# Interface mutations in a minibinder against methionine–tRNA ligase

The target is methionine–tRNA ligase from Nitrososphaerota.

Target sequence: MSGSHYISCWWCGVVEIEFSEFQRLDIRVGKVVSAERVPGATKLLKFTVDFGEFRRQSVAGLGHIYDPEHFIGKQYVFVVNLKPRKIRGVVSECMILAAVPSEEEVVPIKPEKDVPVGSKVL

Starting binder sequence: PPPPSPEELLRRFINFMKDILDPKQFRKFLKKVRKRGPEEIARIRYPLLLVWGGYEFLDDDDDDDEEEEE

Computed backbone of the complex, before any changes:
Amino acid sequence: MSGSHYISCWWCGVVEIEFSEFQRLDIRVGKVVSAERVPGATKLLKFTVDFGEFRRQSVAGLGHIYDPEHFIGKQYVFVVNLKPRKIRGVVSECMILAAVPSEEEVVPIKPEKDVPVGSKVL
Amino acid sequence: PPPPSPEELLRRFINFMKDILDPKQFRKFLKKVRKRGPEEIARIRYPLLLVWGGYEFLDDDDDDDEEEEE
Repeated sequence: MSGSHYISCWWCGVVEIEFSEFQRLDIRVGKVVSAERVPGATKLLKFTVDFGEFRRQSVAGLGHIYDPEHFIGKQYVFVVNLKPRKIRGVVSECMILAAVPSEEEVVPIKPEKDVPVGSKVL
Repeated sequence: PPPPSPEELLRRFINFMKDILDPKQFRKFLKKVRKRGPEEIARIRYPLLLVWGGYEFLDDDDDDDEEEEE
């Protein structure tokens, strides 16, 4: 390993964390009950996500790959305890998780089979 | 294919954020990104995280760019 500009393994490095750090994340299965494009920013999709006990809004940069209708009625994995952020007048309150095999491929993560809405992910 | 350089990743990140930020937010974003440099930015897993991975750059508490709000 060099102390200079070594960049050939940018996306493949493993950084160890403590289990307690992982435990700080609140990860749940949510069901997308509505989805639409954010006006003025067509790459942004706004989801309303049902977690059973509560609903959260989510904004994700997926609109160049998927139409909003793709997500409706389906379950995905979300982090629900990030501090909310506002973009384009829309508040995002949870983050969808996705596999990113390449810069142009973003594949949201689903449970292997449907589970109760709001199920915790460990 | 070989991974893009840090500079190329930074350029792609900037271009994506330009498409989704209004001009005032984008100028604040650029100032914050320049402070961090391309190597740090390239560690962001940015296609999904551009909204969330970039949010540290959206509500910048620096007060040296207040003149742009008009």

All structures and affinity changes described here are computed predictions, with no binding experiment to support them.

## Helix 1 and the loop leading into helix 4

The first mutant combines Pro3→Val, Ile20→Trp and Tyr46→Val in the starting binder, and predicted affinity falls. Originally, Ile20 in helix 1 rests against target Leu44 and Ile87, Tyr46 in helix 3 meets target Glu103, and Pro3 grazes target Trp11. The mutant cannot be placed reliably on the target, so crowding by the bulky indole is only a possibility. The starting design remains the incumbent, the best design so far, on which each mutant is built and against which it is judged.

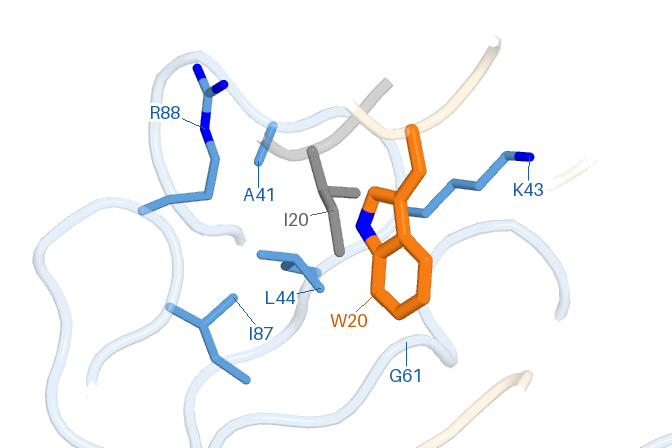
Ile20→Trp near target Leu44, Ile87 and Arg88, with the old side chain gray, the new one orange and target residues blue. Each close-up shows one of several predicted models, with close polar atoms joined by dashes; the text goes by what most predictions agree on, which may be fewer bonds.

Leu49→Tyr, Leu50→Ser and Tyr55→Gln together are expected to enhance affinity. Neither loop leucine has a lasting contact, whereas Tyr49, in a shifted pose, lies against target Ile96, Ala98, Val100 and Val106. It hydrogen-bonds to the backbone of target Ile96 and Ala98, and its main chain pairs with that of target Gly61. Ser50 brushes target Met95, and Gln55 preserves contact with target Arg85. A hydroxyl-tipped ring plausibly suits this nonpolar patch with its accessible backbone, although its contribution is not isolated. All three mutations are carried forward.

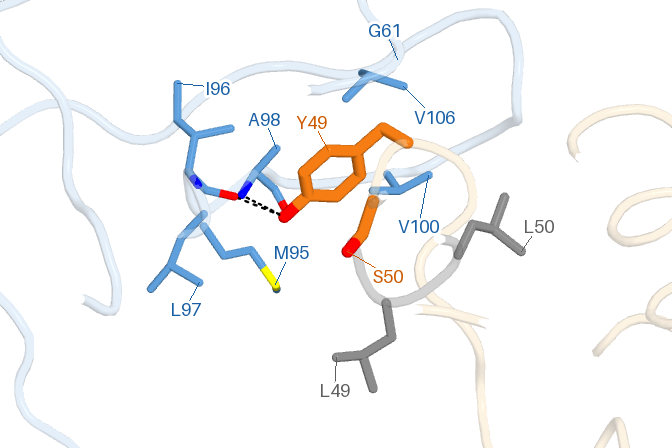
Leu49→Tyr and Leu50→Ser near target Met95, Ile96 and Ala98, with the old binder superposed on the new pose.

With Tyr49→Thr and Val51→Phe, predicted affinity falls, and the incumbent stands. No dependable complex emerges. Threonine is too short to reproduce the tyrosine's reach, and phenylalanine may overfill the space where Val51, in helix 4, meets target Val59 and Ile87.

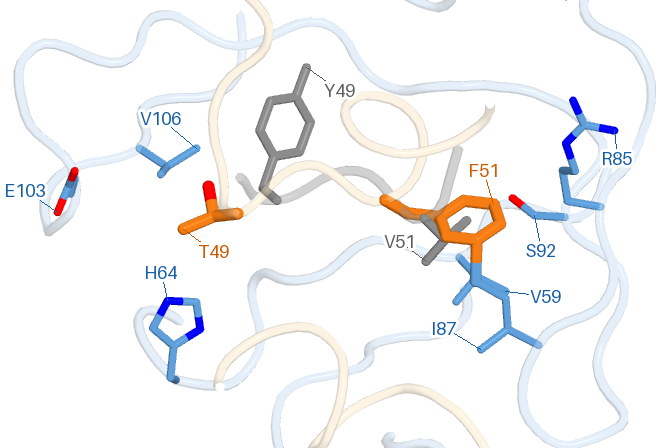
Tyr49→Thr and Val51→Phe with target Val59, Ile87 and Val106.

Asp22→Ser with Tyr46→Arg leaves predicted affinity essentially unchanged. The loop residue Asp22 gives up only a marginal contact with target Arg88, and in this pose neither side chain at binder position 46 engages the target consistently. Little changes at the interface, and neither mutation is kept.

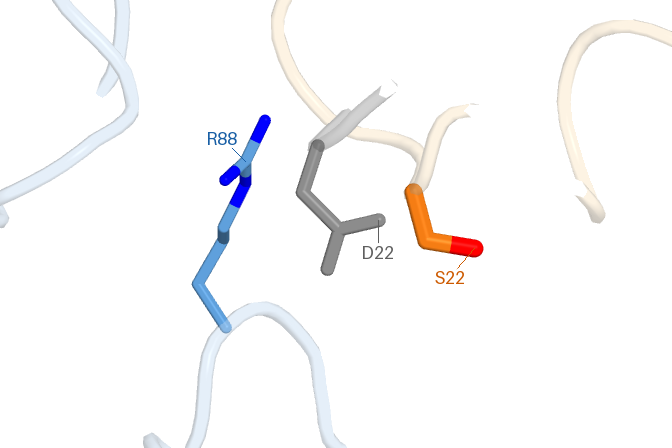
Asp22→Ser beside target Arg88.

The combination of Phe16→Gln, Val51→Asn and Gln55→Tyr is expected to reduce affinity and is set aside. In the incumbent, Phe16 of helix 1 covers target Lys43 and Gly61, Val51 occupies a nonpolar site, and Gln55 leans on target Arg85. The mutant's binding mode is uncertain, but replacing two hydrophobic side chains with amides probably makes their burial less favorable.

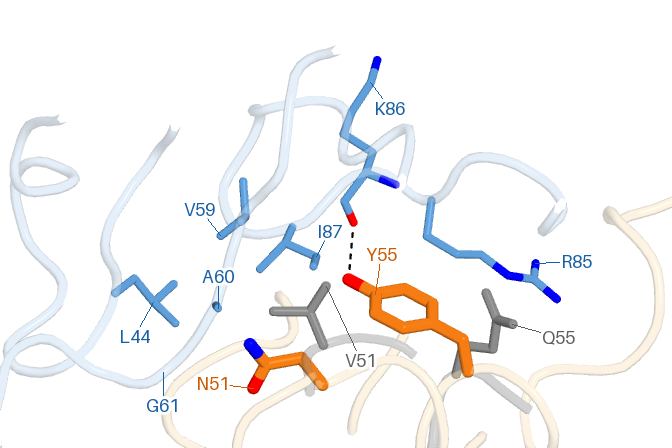
Val51→Asn and Gln55→Tyr among target Val59, Arg85 and Ile87.

For Leu21→Ile, Tyr49→Gln and Leu58→Phe, predicted affinity falls, so none is retained. Beforehand, the Leu21 backbone hydrogen-bonds to target Arg88, Tyr49 fills the patch around target Ile96, and Leu58 just reaches target Arg85. Without a trustworthy model of the mutant complex, the loss cannot be traced to any one site.

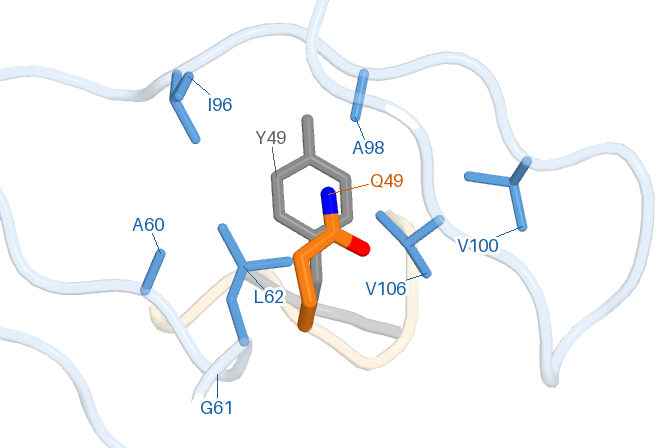
Tyr49→Gln near target Gly61, Ile96, Ala98 and Val100.

Tyr49→Trp, Ser50→Met and Val51→Gln are likewise expected to reduce affinity, leaving the incumbent in place. Three consecutive side chains grow, and the pose becomes undefined. Tryptophan may be unable to match the tyrosine's hydrogen bonds, while glutamine would bring a polar group toward target Val59 and Ile87.

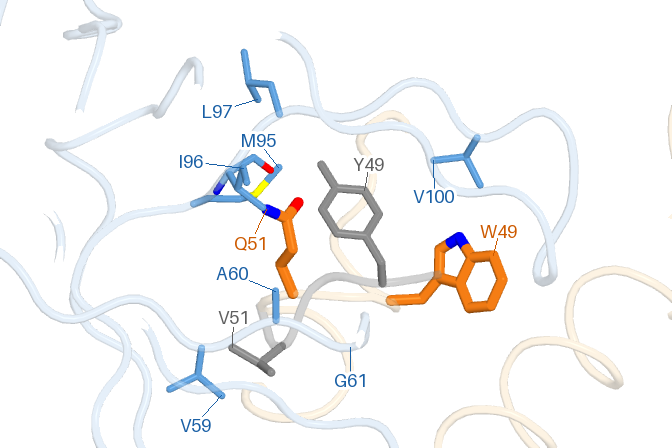
Tyr49→Trp and Val51→Gln near target Val59, Gly61 and Ile96, with the mutant superposed on the incumbent's pose.

When Phe16→Leu accompanies Leu58→Ser, predicted affinity falls and the pair is discarded. The model does not settle on a bound arrangement. Because Leu58 is peripheral, the likelier cause is at position 16, where leucine keeps the hydrophobicity but lacks a flat ring to lay over target Lys43 and Gly61.

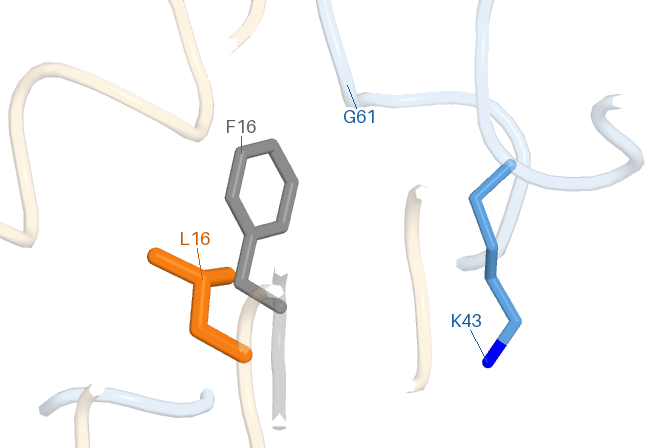
Phe16→Leu against target Lys43 and Gly61.

## Helices 3 and 4 and their neighbors

Tyr49→Gln paired with Trp52→His is expected to enhance affinity. Gln49 surrenders the tyrosine's contacts. In helix 4, His52 loses the tryptophan's packing with target Glu93 and Cys94 but still meets target Leu82, Arg85, Ser92 and Met95, keeps a hydrogen bond to the target Lys83 backbone, and adds one to Ser92. Elsewhere, binder Phe16 reaches target His64, and binder Tyr46 engages target Val100 and the Glu103 backbone. A smaller, more polar ring may suit this partly polar site, and the gains apparently outweigh the contacts lost at position 49. Both mutations enter the incumbent.

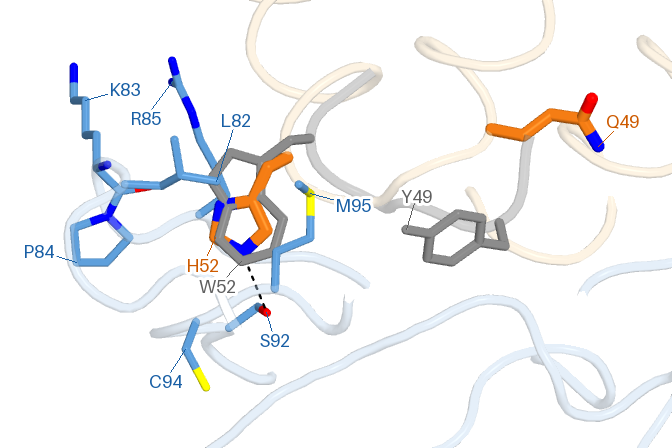
Trp52→His and Tyr49→Gln with target Leu82, Lys83, Arg85, Ser92 and Met95.

Introducing Ile20→Val, Arg43→Glu and Tyr46→Trp makes predicted affinity fall, and the mutant is dropped. Val20 keeps the isoleucine's partners, and Glu43 loses only a glancing contact with target Trp11. Trp46, however, disengages from target Val100 and Glu103, forfeiting packing and a hydrogen bond, which seems the most likely explanation.

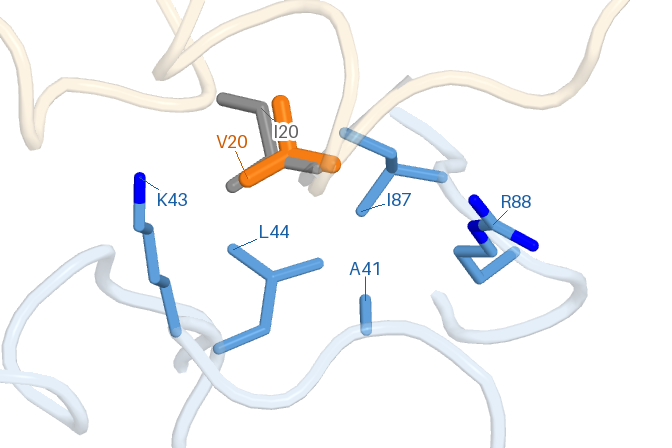
Ile20→Val beside target Leu44, Ile87 and Arg88.

Phe16→Thr, Arg45→Lys and Pro47→Leu are expected to reduce affinity sharply and are not adopted. In the incumbent, Phe16 spans target Lys43, Gly61 and His64, Arg45 skims target Glu103, and Pro47 sits against target Trp10. A small threonine could hardly cover the same surface as the phenyl ring, though no reliable pose is available to confirm this reading.

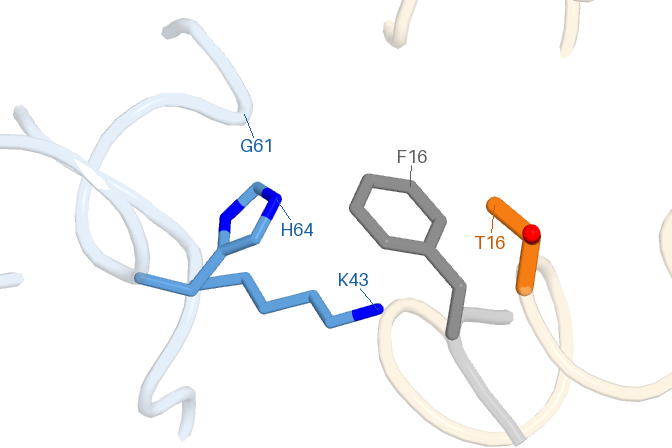
Phe16→Thr near target Lys43, Gly61 and His64.

With Tyr46→Arg and Gly54→Ile, predicted affinity rises, giving a new incumbent. Arg46 stays against target Val100 and hydrogen-bonds to the backbone of target Ser102, where tyrosine used that of Glu103. Ile54 makes light contact with target Ile87, and replacing glycine may also steady helix 4. Either could account for the gain. Arg46 has no partner in the earlier, neutral mutant, which suggests that its value depends on the surrounding sequence.

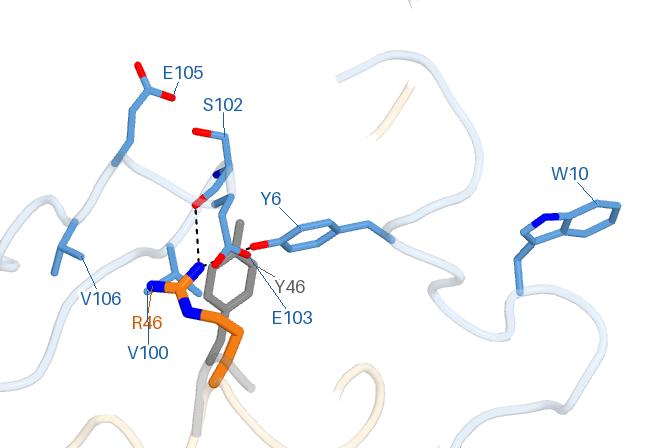
Tyr46→Arg among target Val100, Ser102 and Glu103.

The mutant bearing Phe16→Tyr, Arg45→Phe and His52→Gln shows a steep fall in predicted affinity and is rejected. Tyr16 retains the phenylalanine's contacts, but Phe45 cannot form the incumbent's salt bridge to target Glu103, and neighboring Arg46 releases target Val100 and Ser102. Gln52 loses target Met95 and the bond to target Lys83, and now hydrogen-bonds to target Ser92 through that residue's backbone. New contacts, including a salt bridge from binder Glu56 to target Arg85, evidently do not compensate.

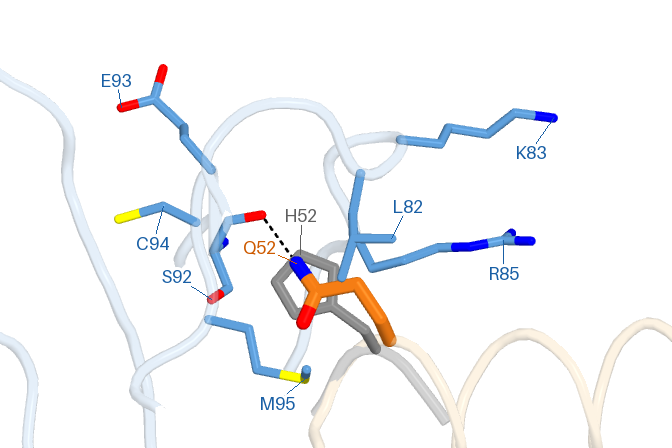
His52→Gln with target Leu82, Lys83, Arg85 and Ser92.

Pro4→Lys, Arg46→Met and Glu56→Lys are expected to reduce affinity, so the incumbent persists. Lys4 and Lys56 only graze target Glu104 and Arg85, respectively, and Met46 loses the arginine's hold on target Val100 and Ser102. The missing hydrogen-bond donor may matter, as may the positive charge now placed near target Arg85.

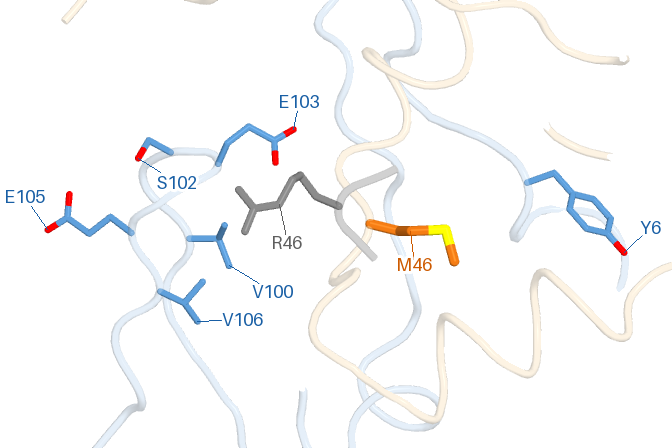
Arg46→Met near target Val100, Ser102 and Glu103.

After Arg45→Tyr and Arg46→Trp, predicted affinity again falls, and neither is kept. Tyr45 abandons the salt bridge to target Glu103, while Trp46 leans on that glutamate in place of target Val100 and Ser102. Although binder Arg12 picks up a salt bridge to Glu103, this acidic target loop seems better served by the two flexible, cationic side chains.

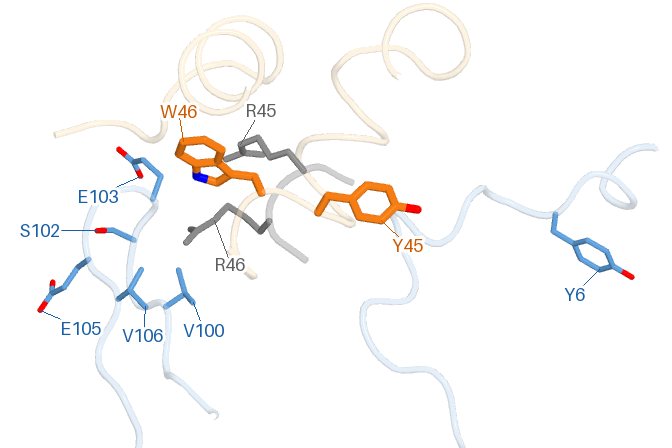
Arg46→Trp and Arg45→Tyr beside target Val100, Ser102 and Glu103.

## The interface rim and the patch around target Arg85

Asp22→Glu with Glu56→Leu is expected to reduce affinity greatly and is not carried forward. The longer Glu22 makes fuller contact with target Arg88, Leu56 remains at the fringe of target Arg85, and binder Arg46 loses its bond to the target Ser102 backbone. Removing an acid near Arg85 may contribute, but these modest changes do not explain so large a loss.

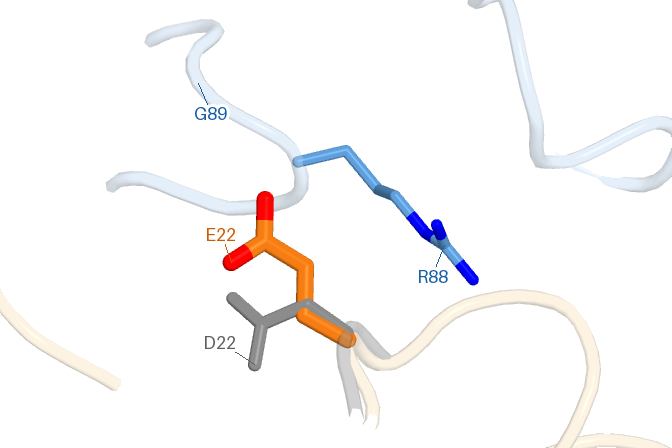
Asp22→Glu near target Arg88 and Gly89.

With Ile20→Val and His52→Pro, predicted affinity falls sharply, and the incumbent is unchanged. Before mutation, Ile20 contacts target Leu44 and Ile87, and His52 hydrogen-bonds to target Lys83 and Ser92. The mutant yields no credible complex. Since valine preserves the contacts of position 20 in an earlier mutant, suspicion rests on the proline, which lacks a polar side chain and may distort helix 4.

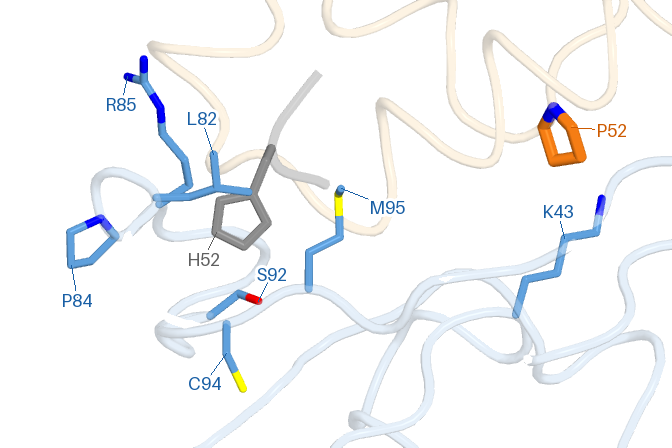
His52→Pro near target Leu82, Arg85, Ser92 and Met95, with the mutant superposed on the incumbent's pose.

On combining Pro47→Tyr, Gln49→Tyr and His52→Glu, predicted affinity rises. The pose shifts, and two unengaged positions find partners: Tyr47 meets target Trp10, and Tyr49 recovers its packing and hydrogen bonds around target Gly61, Ile96 and Ala98. Glu52 loses the bond to target Lys83 but keeps the one to Ser92 and lies against target Leu82, Met95 and Arg85, whose charge it may complement. Binder Glu40 gains target Trp11, while binder Arg46 loses its bond to target Ser102. The benefit cannot be divided among the three mutations, and all join the incumbent.

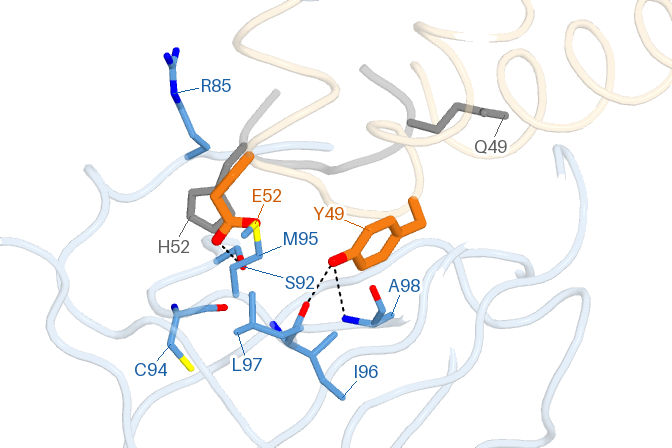
His52→Glu and Gln49→Tyr with target Arg85, Ser92, Met95, Ile96 and Ala98.

Leu9→Pro and Ala42→Asp are expected to reduce affinity substantially, and neither is retained. Leu9 rests on target Glu104, whereas Pro9 merely grazes target Glu103 and may disrupt helix 1. Asp42 loses the alanine's contact with target Glu103, plausibly through repulsion between the two acids. Elsewhere in helix 3, binder Glu40 and Ile44 release target Trp11 and Trp10, respectively.

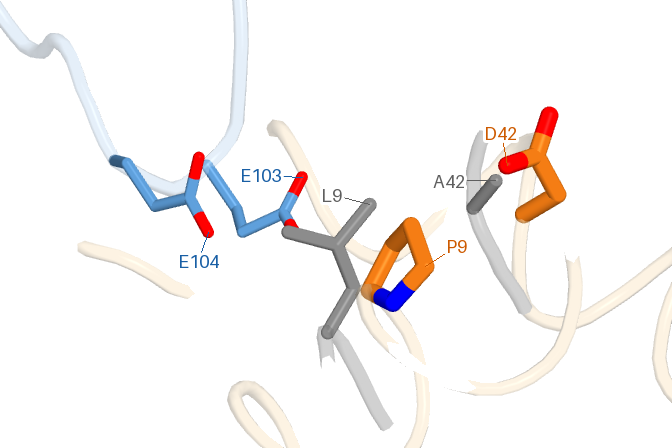
Leu9→Pro and Ala42→Asp beside target Glu103 and Glu104.

## The whole interface

The best design overall is the incumbent established by Pro47→Tyr, Gln49→Tyr and His52→Glu. Relative to the start, it carries Tyr46→Arg, Pro47→Tyr, Leu49→Tyr, Leu50→Ser, Trp52→Glu, Gly54→Ile and Tyr55→Gln. Its predicted affinity is far higher, and its interface is modelled with confidence.

Final binder sequence: PPPPSPEELLRRFINFMKDILDPKQFRKFLKKVRKRGPEEIARIRRYLYSVEGIQEFLDDDDDDDEEEEE

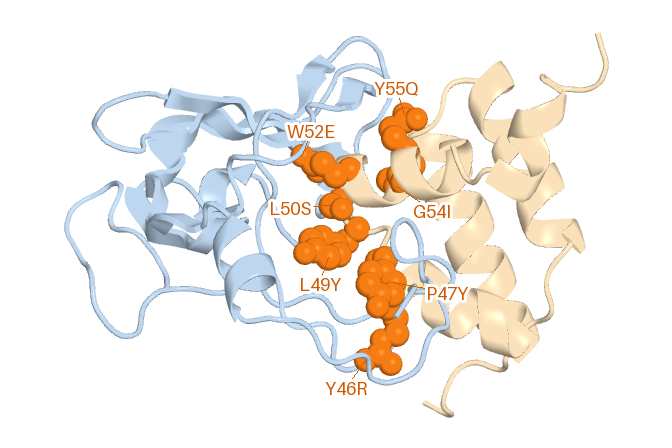
The final complex, with the target pale blue, the binder pale orange and side chains that differ from the start shown as orange spheres.

The predictions favor a binder with a closely fitted nonpolar center: phenylalanine at position 16 over target Lys43, Gly61 and His64, isoleucine at 20 against target Leu44, and a compact valine at 51 between target Val59 and Ile87. Of the residues tried at binder position 49, only tyrosine is seen to engage target Ile96 and Ala98, although one improved design does without it. Histidine and glutamate at 52 both appear in improved designs, each packing against target Met95 and hydrogen-bonding to Ser92.

Around this center, the predictions favor complementary charges, with binder arginines at 12, 45 and 46 near the target loop bearing Glu103 and Glu104, and binder acids at 56 and 59 facing target Arg85. Binder Tyr47 and its neighbors cover target Trp10, while the backbone of binder residues 19 to 21 holds target Arg88.

The predictions disfavor nonaromatic residues at binder position 16, bulky or polar ones at 51, aromatics at 45, tryptophan or methionine at 46, an acid at 42, loss of the acid at 56, and proline at 9 or 52. Because every mutant carries several mutations, each of these preferences remains an inference.